Scientist: The target is a DUF721 domain-containing protein from Gammaproteobacteria: MQDKTKENPTNFKAEGKLGMLFEKAKSHNRFNSKFQSQVPAELSGLSLSLVDGQKVFLVASSASVAYRAQKQKKLLLTILKNIEGLSDAKSLAIMVDEKKY

The starting design is an 87-residue minibinder: SAEFFIILPKLINVFHILRNNILAIKMISEEGGDVKKAKREMRKLISALAESLSDLYKNAPESKKEYVKKLKSESISILEDSLNAIN

Predicted structure:
Amino acid sequence: MQDKTKENPTNFKAEGKLGMLFEKAKSHNRFNSKFQSQVPAELSGLSLSLVDGQKVFLVASSASVAYRAQKQKKLLLTILKNIEGLSDAKSLAIMVDEKKY
Amino acid sequence: SAEFFIILPKLINVFHILRNNILAIKMISEEGGDVKKAKREMRKLISALAESLSDLYKNAPESKKEYVKKLKSESISILEDSLNAIN
């Protein structure tokens, strides 16, 4: 039985390489949202990039944000440890995104 | 189609996520870490993004086809150049 009024192809959203990409983005955005809700406003230019074992990589939007983040590593690690799935974090690295603003 | 306007911003978001992941892979490599597996996985994701952008192009409204073509070319070039520069 065909549904003539269907506006979304049902096999399109959940499968294949597109589905894999969307699931990666969804998981990443969920972690970043939780991180951003807890980070001090002066560090709002930080985002989570990658977790490698017990090390968390953060990316800063500018050298100024990175400098402030380097001075507050203990606070940032405490925040990261309070996020579900990151309680095992032991260290962090802060990178600068050198792309144009 | 309506799907185009749903998918396009999601793929742009994927691009930014992959770009940030490559920065982290670069740092791991600079610290002496073995990044072979991470690079291999990233190449799969870049290939998937390129394929998805090609499919988006085929389904794009005529007024948007040139934009998607340029977006694909620029996005994939950025990701591939960044990843290939990692030792």

How does it sit on the target?

Colleague: All structures and binding effects here are computed rather than measured. The binder's first helix supplies most of the interface. Its early turns lie against the target's Phe12 and a helical face that includes Leu18, Leu21, Phe22 and Ala25. Its later turns cross target strands bearing Ser49, Phe57 and Met95. The binder's second helix meets the target's Lys17, Met20, Leu21 and Lys24.

Scientist: In the first trial, is the binder substitution Asn20→Leu expected to enhance or reduce affinity?

Colleague: It is expected to enhance it greatly. Leucine keeps asparagine's backbone hydrogen bond to the target's Ser49 and adds packing against Ser49 and Val59. A nonpolar side chain probably covers this strand surface better than an amide does. This variant becomes the working design.

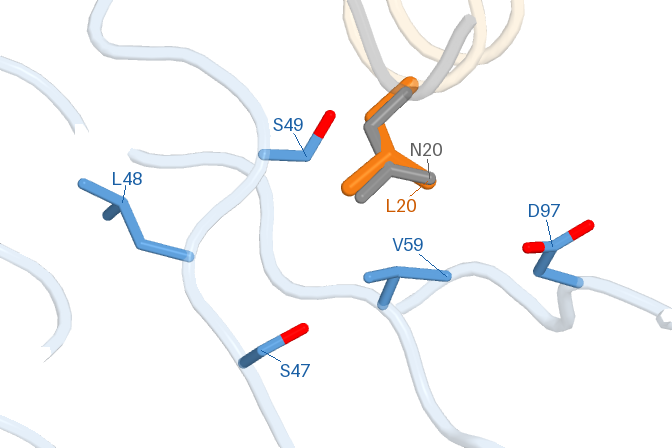
Asn20→Leu, with the old side chain gray, the new one orange, and target residues including Ser49 and Val59 blue. In every panel, a dashed line is a polar contact in that particular model; a bond that most other predictions lack is treated as absent in the text.

Scientist: Is binding enhanced by Asn21→Tyr?

Colleague: No, predicted binding is diminished. Asparagine hydrogen-bonds to the target's Lys24 and the backbone of Ser49. Tyrosine merely rests against Ser49, and the binder's Leu18 loses contact with Lys24. The ring seems a poor exchange for well-placed hydrogen bonds, so Asn21 stays.

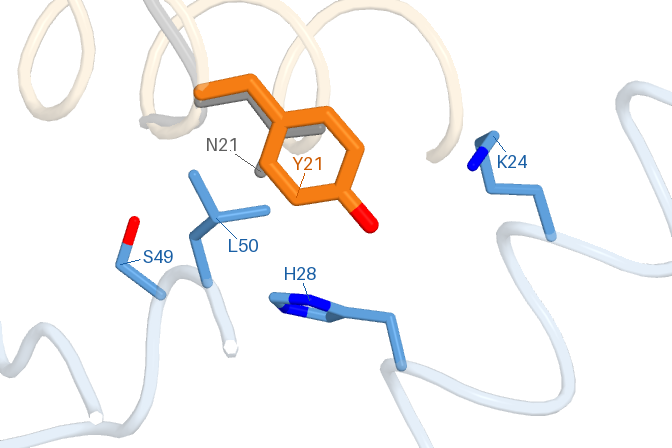
Asn21→Tyr beside the target's Lys24, His28, Ser49 and Leu50.

Scientist: How does binding shift, if at all, with Val14→Ala?

Colleague: It shifts sharply downward in the prediction. Valine presses against the target's Leu21, while alanine makes no lasting contact, probably because it is too short. Elsewhere, the binder's Asn13 loses its hydrogen bond to target Asn29, although binder Ile78 gains contact with target Tyr101.

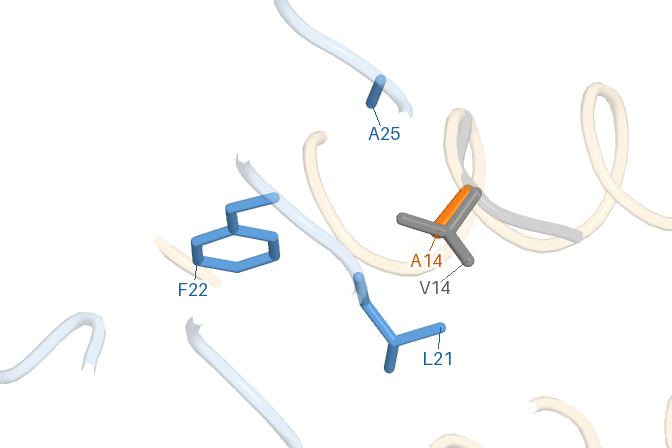
Val14→Ala with the target's Leu21, Phe22 and Ala25.

Scientist: Imagine the working design with only Leu49→Arg changed. How would its affinity compare?

Colleague: Predicted affinity is far lower. This second-helix leucine touches the target's Leu21, and with arginine the binder cannot be placed reliably. A charge beside that hydrophobic patch may be costly, but there are no dependable new contacts to interpret.

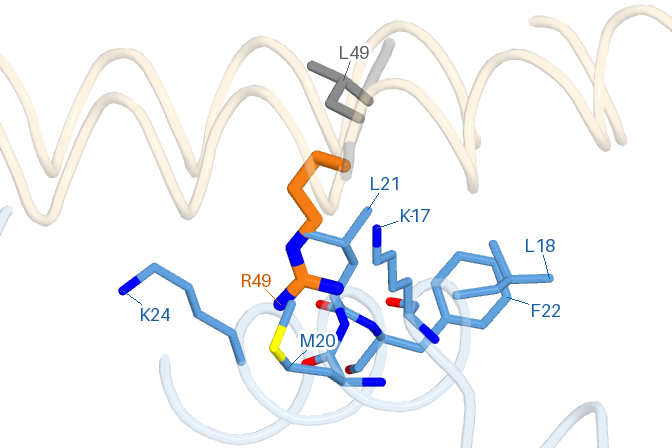
Leu49→Arg laid onto the earlier design's pose, with the target's Leu18, Met20 and Leu21.

Scientist: How does Ile17→Ala look for binding?

Colleague: Poor; modelled binding deteriorates greatly. Isoleucine lies against the target's Ala25 and His28, whereas the alanine variant's binding arrangement is uncertain. The small Ala25 plausibly leaves room that a bulky binder side chain needs to fill.

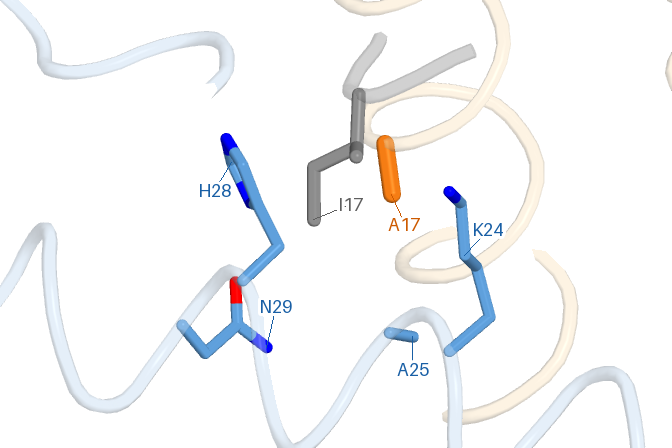
Ile17→Ala near the target's Lys24, Ala25, His28 and Asn29.

Scientist: In the model, does Glu3→Leu tighten or loosen the complex?

Colleague: It tightens the modelled complex considerably. Glu3 touches the target's Phe12 in the starting design but has no stable partner in the working design. Leucine settles against that ring, which likely favors a hydrocarbon neighbor over a carboxylate. Leu3 is carried forward alongside Leu20.

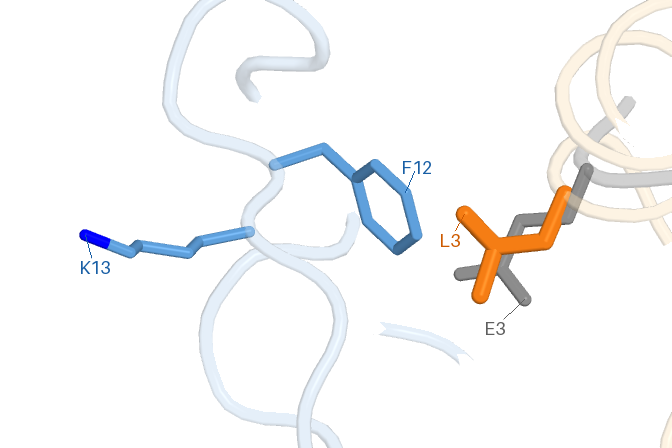
Glu3→Leu with the target's Phe12 and Lys13.

Scientist: Is Leu23→Trp expected to enhance or reduce affinity?

Colleague: It is expected to reduce it substantially. Leucine contacts the target's Met95 and Asp97; tryptophan keeps Asp97 but trades Met95 for Val96. The binder also loses the salt bridge from its Arg19 to Asp97 and the packing of its Leu20 against target Val59. The large ring appears to disturb its neighbors.

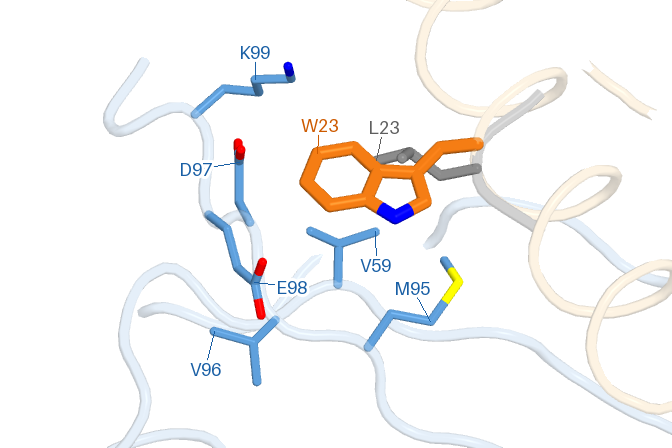
Leu23→Trp among the target's Val59, Met95, Val96 and Asp97.

Scientist: Is binding enhanced by Glu51→Gln?

Colleague: No, it is predicted to be essentially unaltered. On the second helix, glutamate forms a salt bridge with the target's Lys17, while glutamine finds no regular partner. That bridge may contribute little, as is common where water competes for the charges. The working design keeps Glu51.

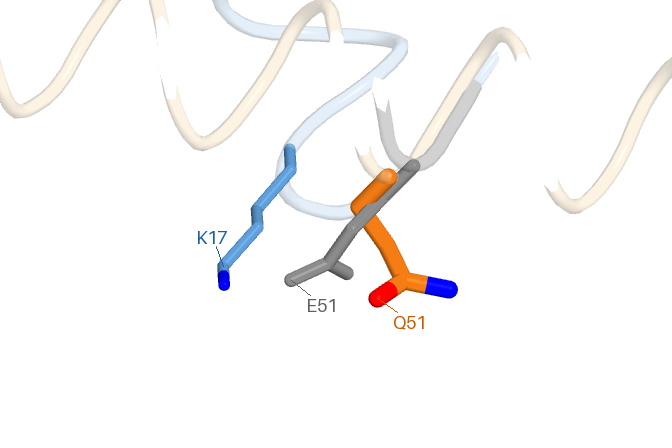
Glu51→Gln and the target's Lys17.

Scientist: Can you tell me how binding shifts, if at all, with Asn21→Glu?

Colleague: Computed binding shifts downward. Glutamate keeps contact with the target's Leu50 and replaces the hydrogen bond to Lys24 with a salt bridge, but the bond to Ser49's backbone disappears. Packing against target Asp97 also passes from binder Leu23 to Leu20. Both replacements for Asn21 lose that backbone bond, suggesting that the short amide's ability to make it matters.

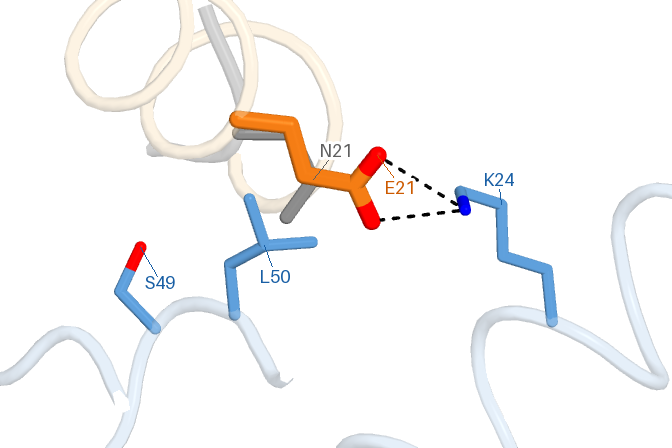
Asn21→Glu beside the target's Lys24, Ser49 and Leu50.

Scientist: Suppose a variant differs from the working design only by Ile7→Leu. How would its affinity compare?

Colleague: Its expected affinity is much lower. Both side chains touch the target's Phe12, and leucine also reaches Phe22. The binder even gains contacts from Ala2 to target Pro9 and from Val14 to target Phe22. These contacts don't explain the loss; a busier interface need not be a better one.

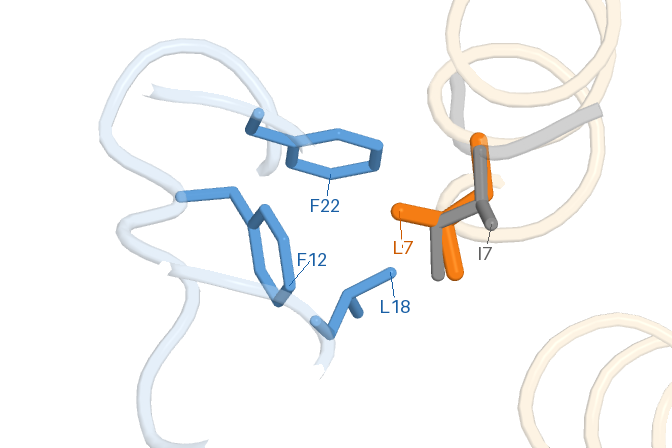
Ile7→Leu with the target's Phe12, Leu18 and Phe22.

Scientist: How does Glu31→Tyr look for binding?

Colleague: Poor, with a large predicted deterioration. Glutamate forms a salt bridge with the target's Lys55, whereas neutral tyrosine has no persistent contact. The binder's Leu11 also parts from target Phe22. Charge pairing seems more valuable here than at binder position 51, though tyrosine's bulk could share the blame.

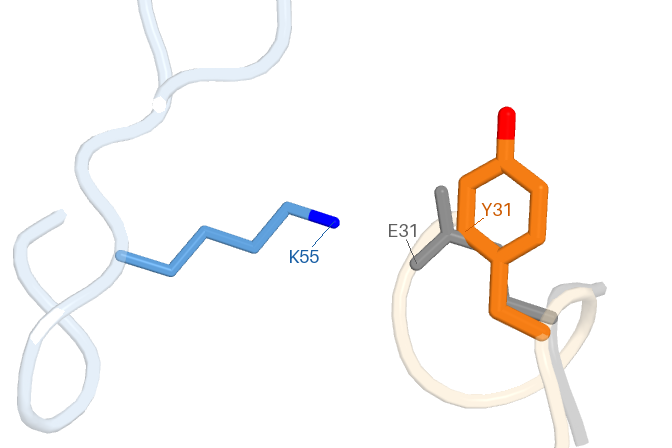
Glu31→Tyr and the target's Lys55.

Scientist: Does Ile17→Asp tighten or loosen the modelled complex?

Colleague: It is predicted to loosen it greatly. Where isoleucine fits against the target's Ala25 and His28, aspartate leaves the binder without a trustworthy placement. Together with the alanine trial, this suggests that the site needs nonpolar bulk, which neither replacement supplies.

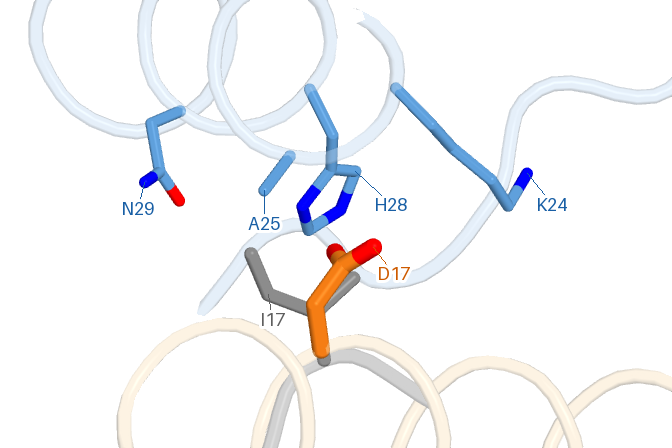
Ile17→Asp near the target's Lys24, Ala25, His28 and Asn29.

Scientist: Should we expect Leu20→Met to enhance or reduce affinity?

Colleague: A large reduction is expected. Methionine retains the backbone hydrogen bond to the target's Ser49 and the packing against Ser49 and Val59, so the contacts offer no explanation. Perhaps branched leucine fits more snugly than flexible methionine, and being hydrophobic is not enough.

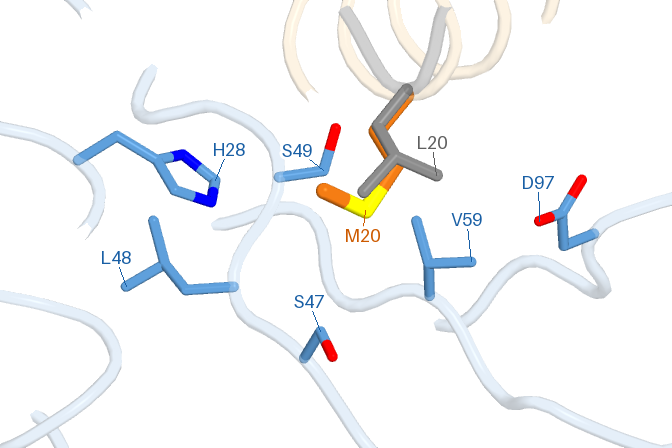
Leu20→Met among the target's Ser47, Leu48, Ser49 and Val59.

Scientist: Is binding enhanced by Ala24→Gly?

Colleague: Yes, predicted binding is enhanced. Alanine nestles against the target's Leu50, Phe57 and Met95; glycine gives that up and makes a backbone hydrogen bond to Ser49. The binder's Arg19 gains a hydrogen bond to target Tyr101, and its Leu23 and Lys26 reach target Val59 and Met95 respectively, although its Leu20 stops packing against Ser49. Glycine usually costs a helix stability, but removing the methyl group may let this one sit closer to the strands. Gly24 joins the working design.

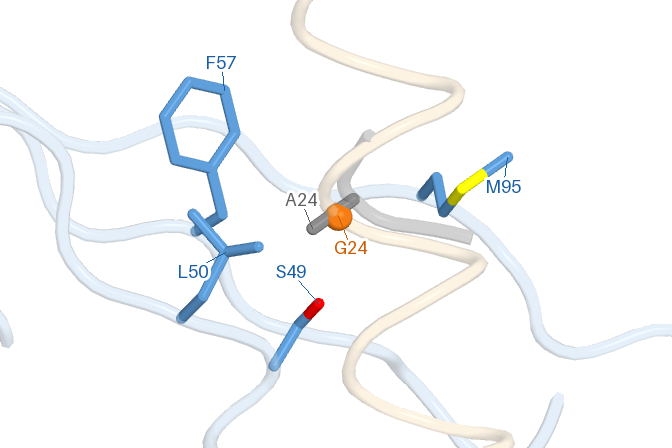
Ala24→Gly with the target's Ser49, Leu50, Phe57 and Met95.

Scientist: How does binding shift, if at all, with Ile78→Met?

Colleague: It doesn't shift appreciably in the prediction. Either side chain on the third helix leans against the target's terminal Tyr101, so this contact seems tolerant of both shapes. Ile78 stays.

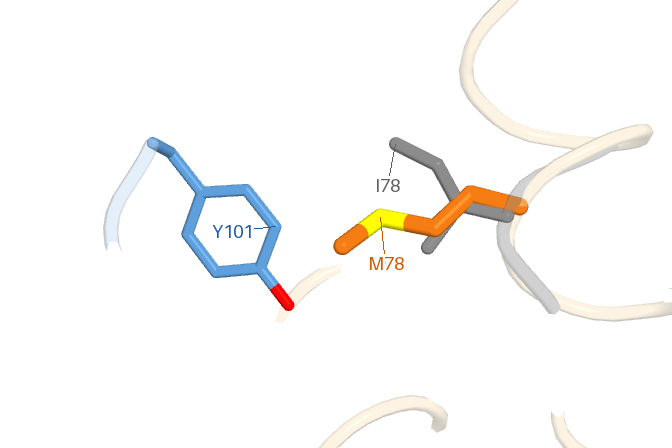
Ile78→Met and the target's Tyr101.

Scientist: Imagine Arg19→Trp as the only change to the working design. How would affinity compare?

Colleague: Predicted affinity is comparable. Arginine forms a salt bridge with the target's Asp97 and both hydrogen-bonds to and rests against Tyr101, but it sits near the positive Lys99. Tryptophan hydrogen-bonds to Asp97 and lies against Asp97, Lys99 and Tyr101. Added packing and relief from repulsion may offset the lost bridge. Arg19 is retained.

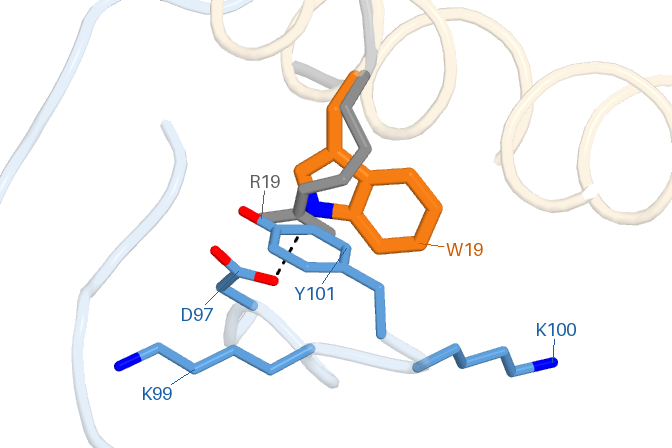
Arg19→Trp beside the target's Asp97, Lys99, Lys100 and Tyr101.

Scientist: Which design comes out best overall?

Colleague: The one carrying Glu3→Leu, Asn20→Leu and Ala24→Gly. It is predicted to bind far better than the start, and its interface is modelled with confidence.

Its sequence is: SALFFIILPKLINVFHILRLNILGIKMISEEGGDVKKAKREMRKLISALAESLSDLYKNAPESKKEYVKKLKSESISILEDSLNAIN

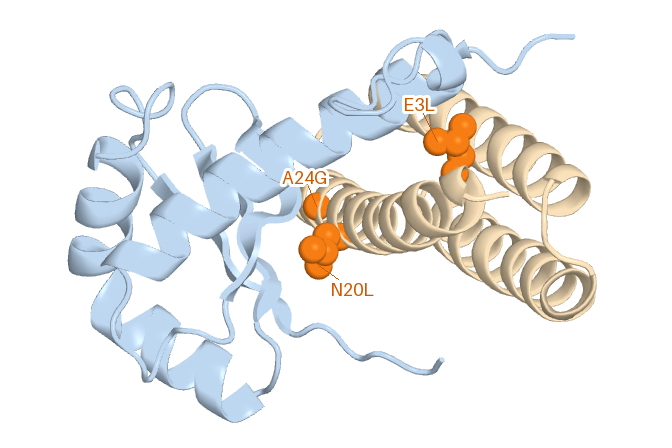
The whole final complex, with the target pale blue, the binder pale orange, and side chains that differ from the start as orange spheres.

Scientist: So what does this target want from a binder?

Colleague: The predictions favor closely fitted nonpolar side chains along the target's helical face and nearby loop. On the binder, that means Leu3 and Ile7 against the target's Phe12, Val14 against its Leu21, and Ile17 against its Ala25 and His28. Leucine is also favored over arginine at binder position 49.

Across the strands, they favor binder Leu20 and Leu23 over the target's Val59, with tiny Gly24 beside its Ser49. The preferred polar residues are binder Asn21, bonding to target Lys24 and the Ser49 backbone, and binder Glu31, pairing with target Lys55. Binder positions 19, 51 and 78 tolerate the alternatives tried.

For the binder, the predictions argue against shrinking positions 14 or 17, placing charge at 17 or 49, replacing the amide at 21 with an acid, and putting large aromatic rings at 21, 23 or 31. Even conservative substitutions at 7 and 20 are predicted to be costly, so side-chain shape appears to matter along with chemical class.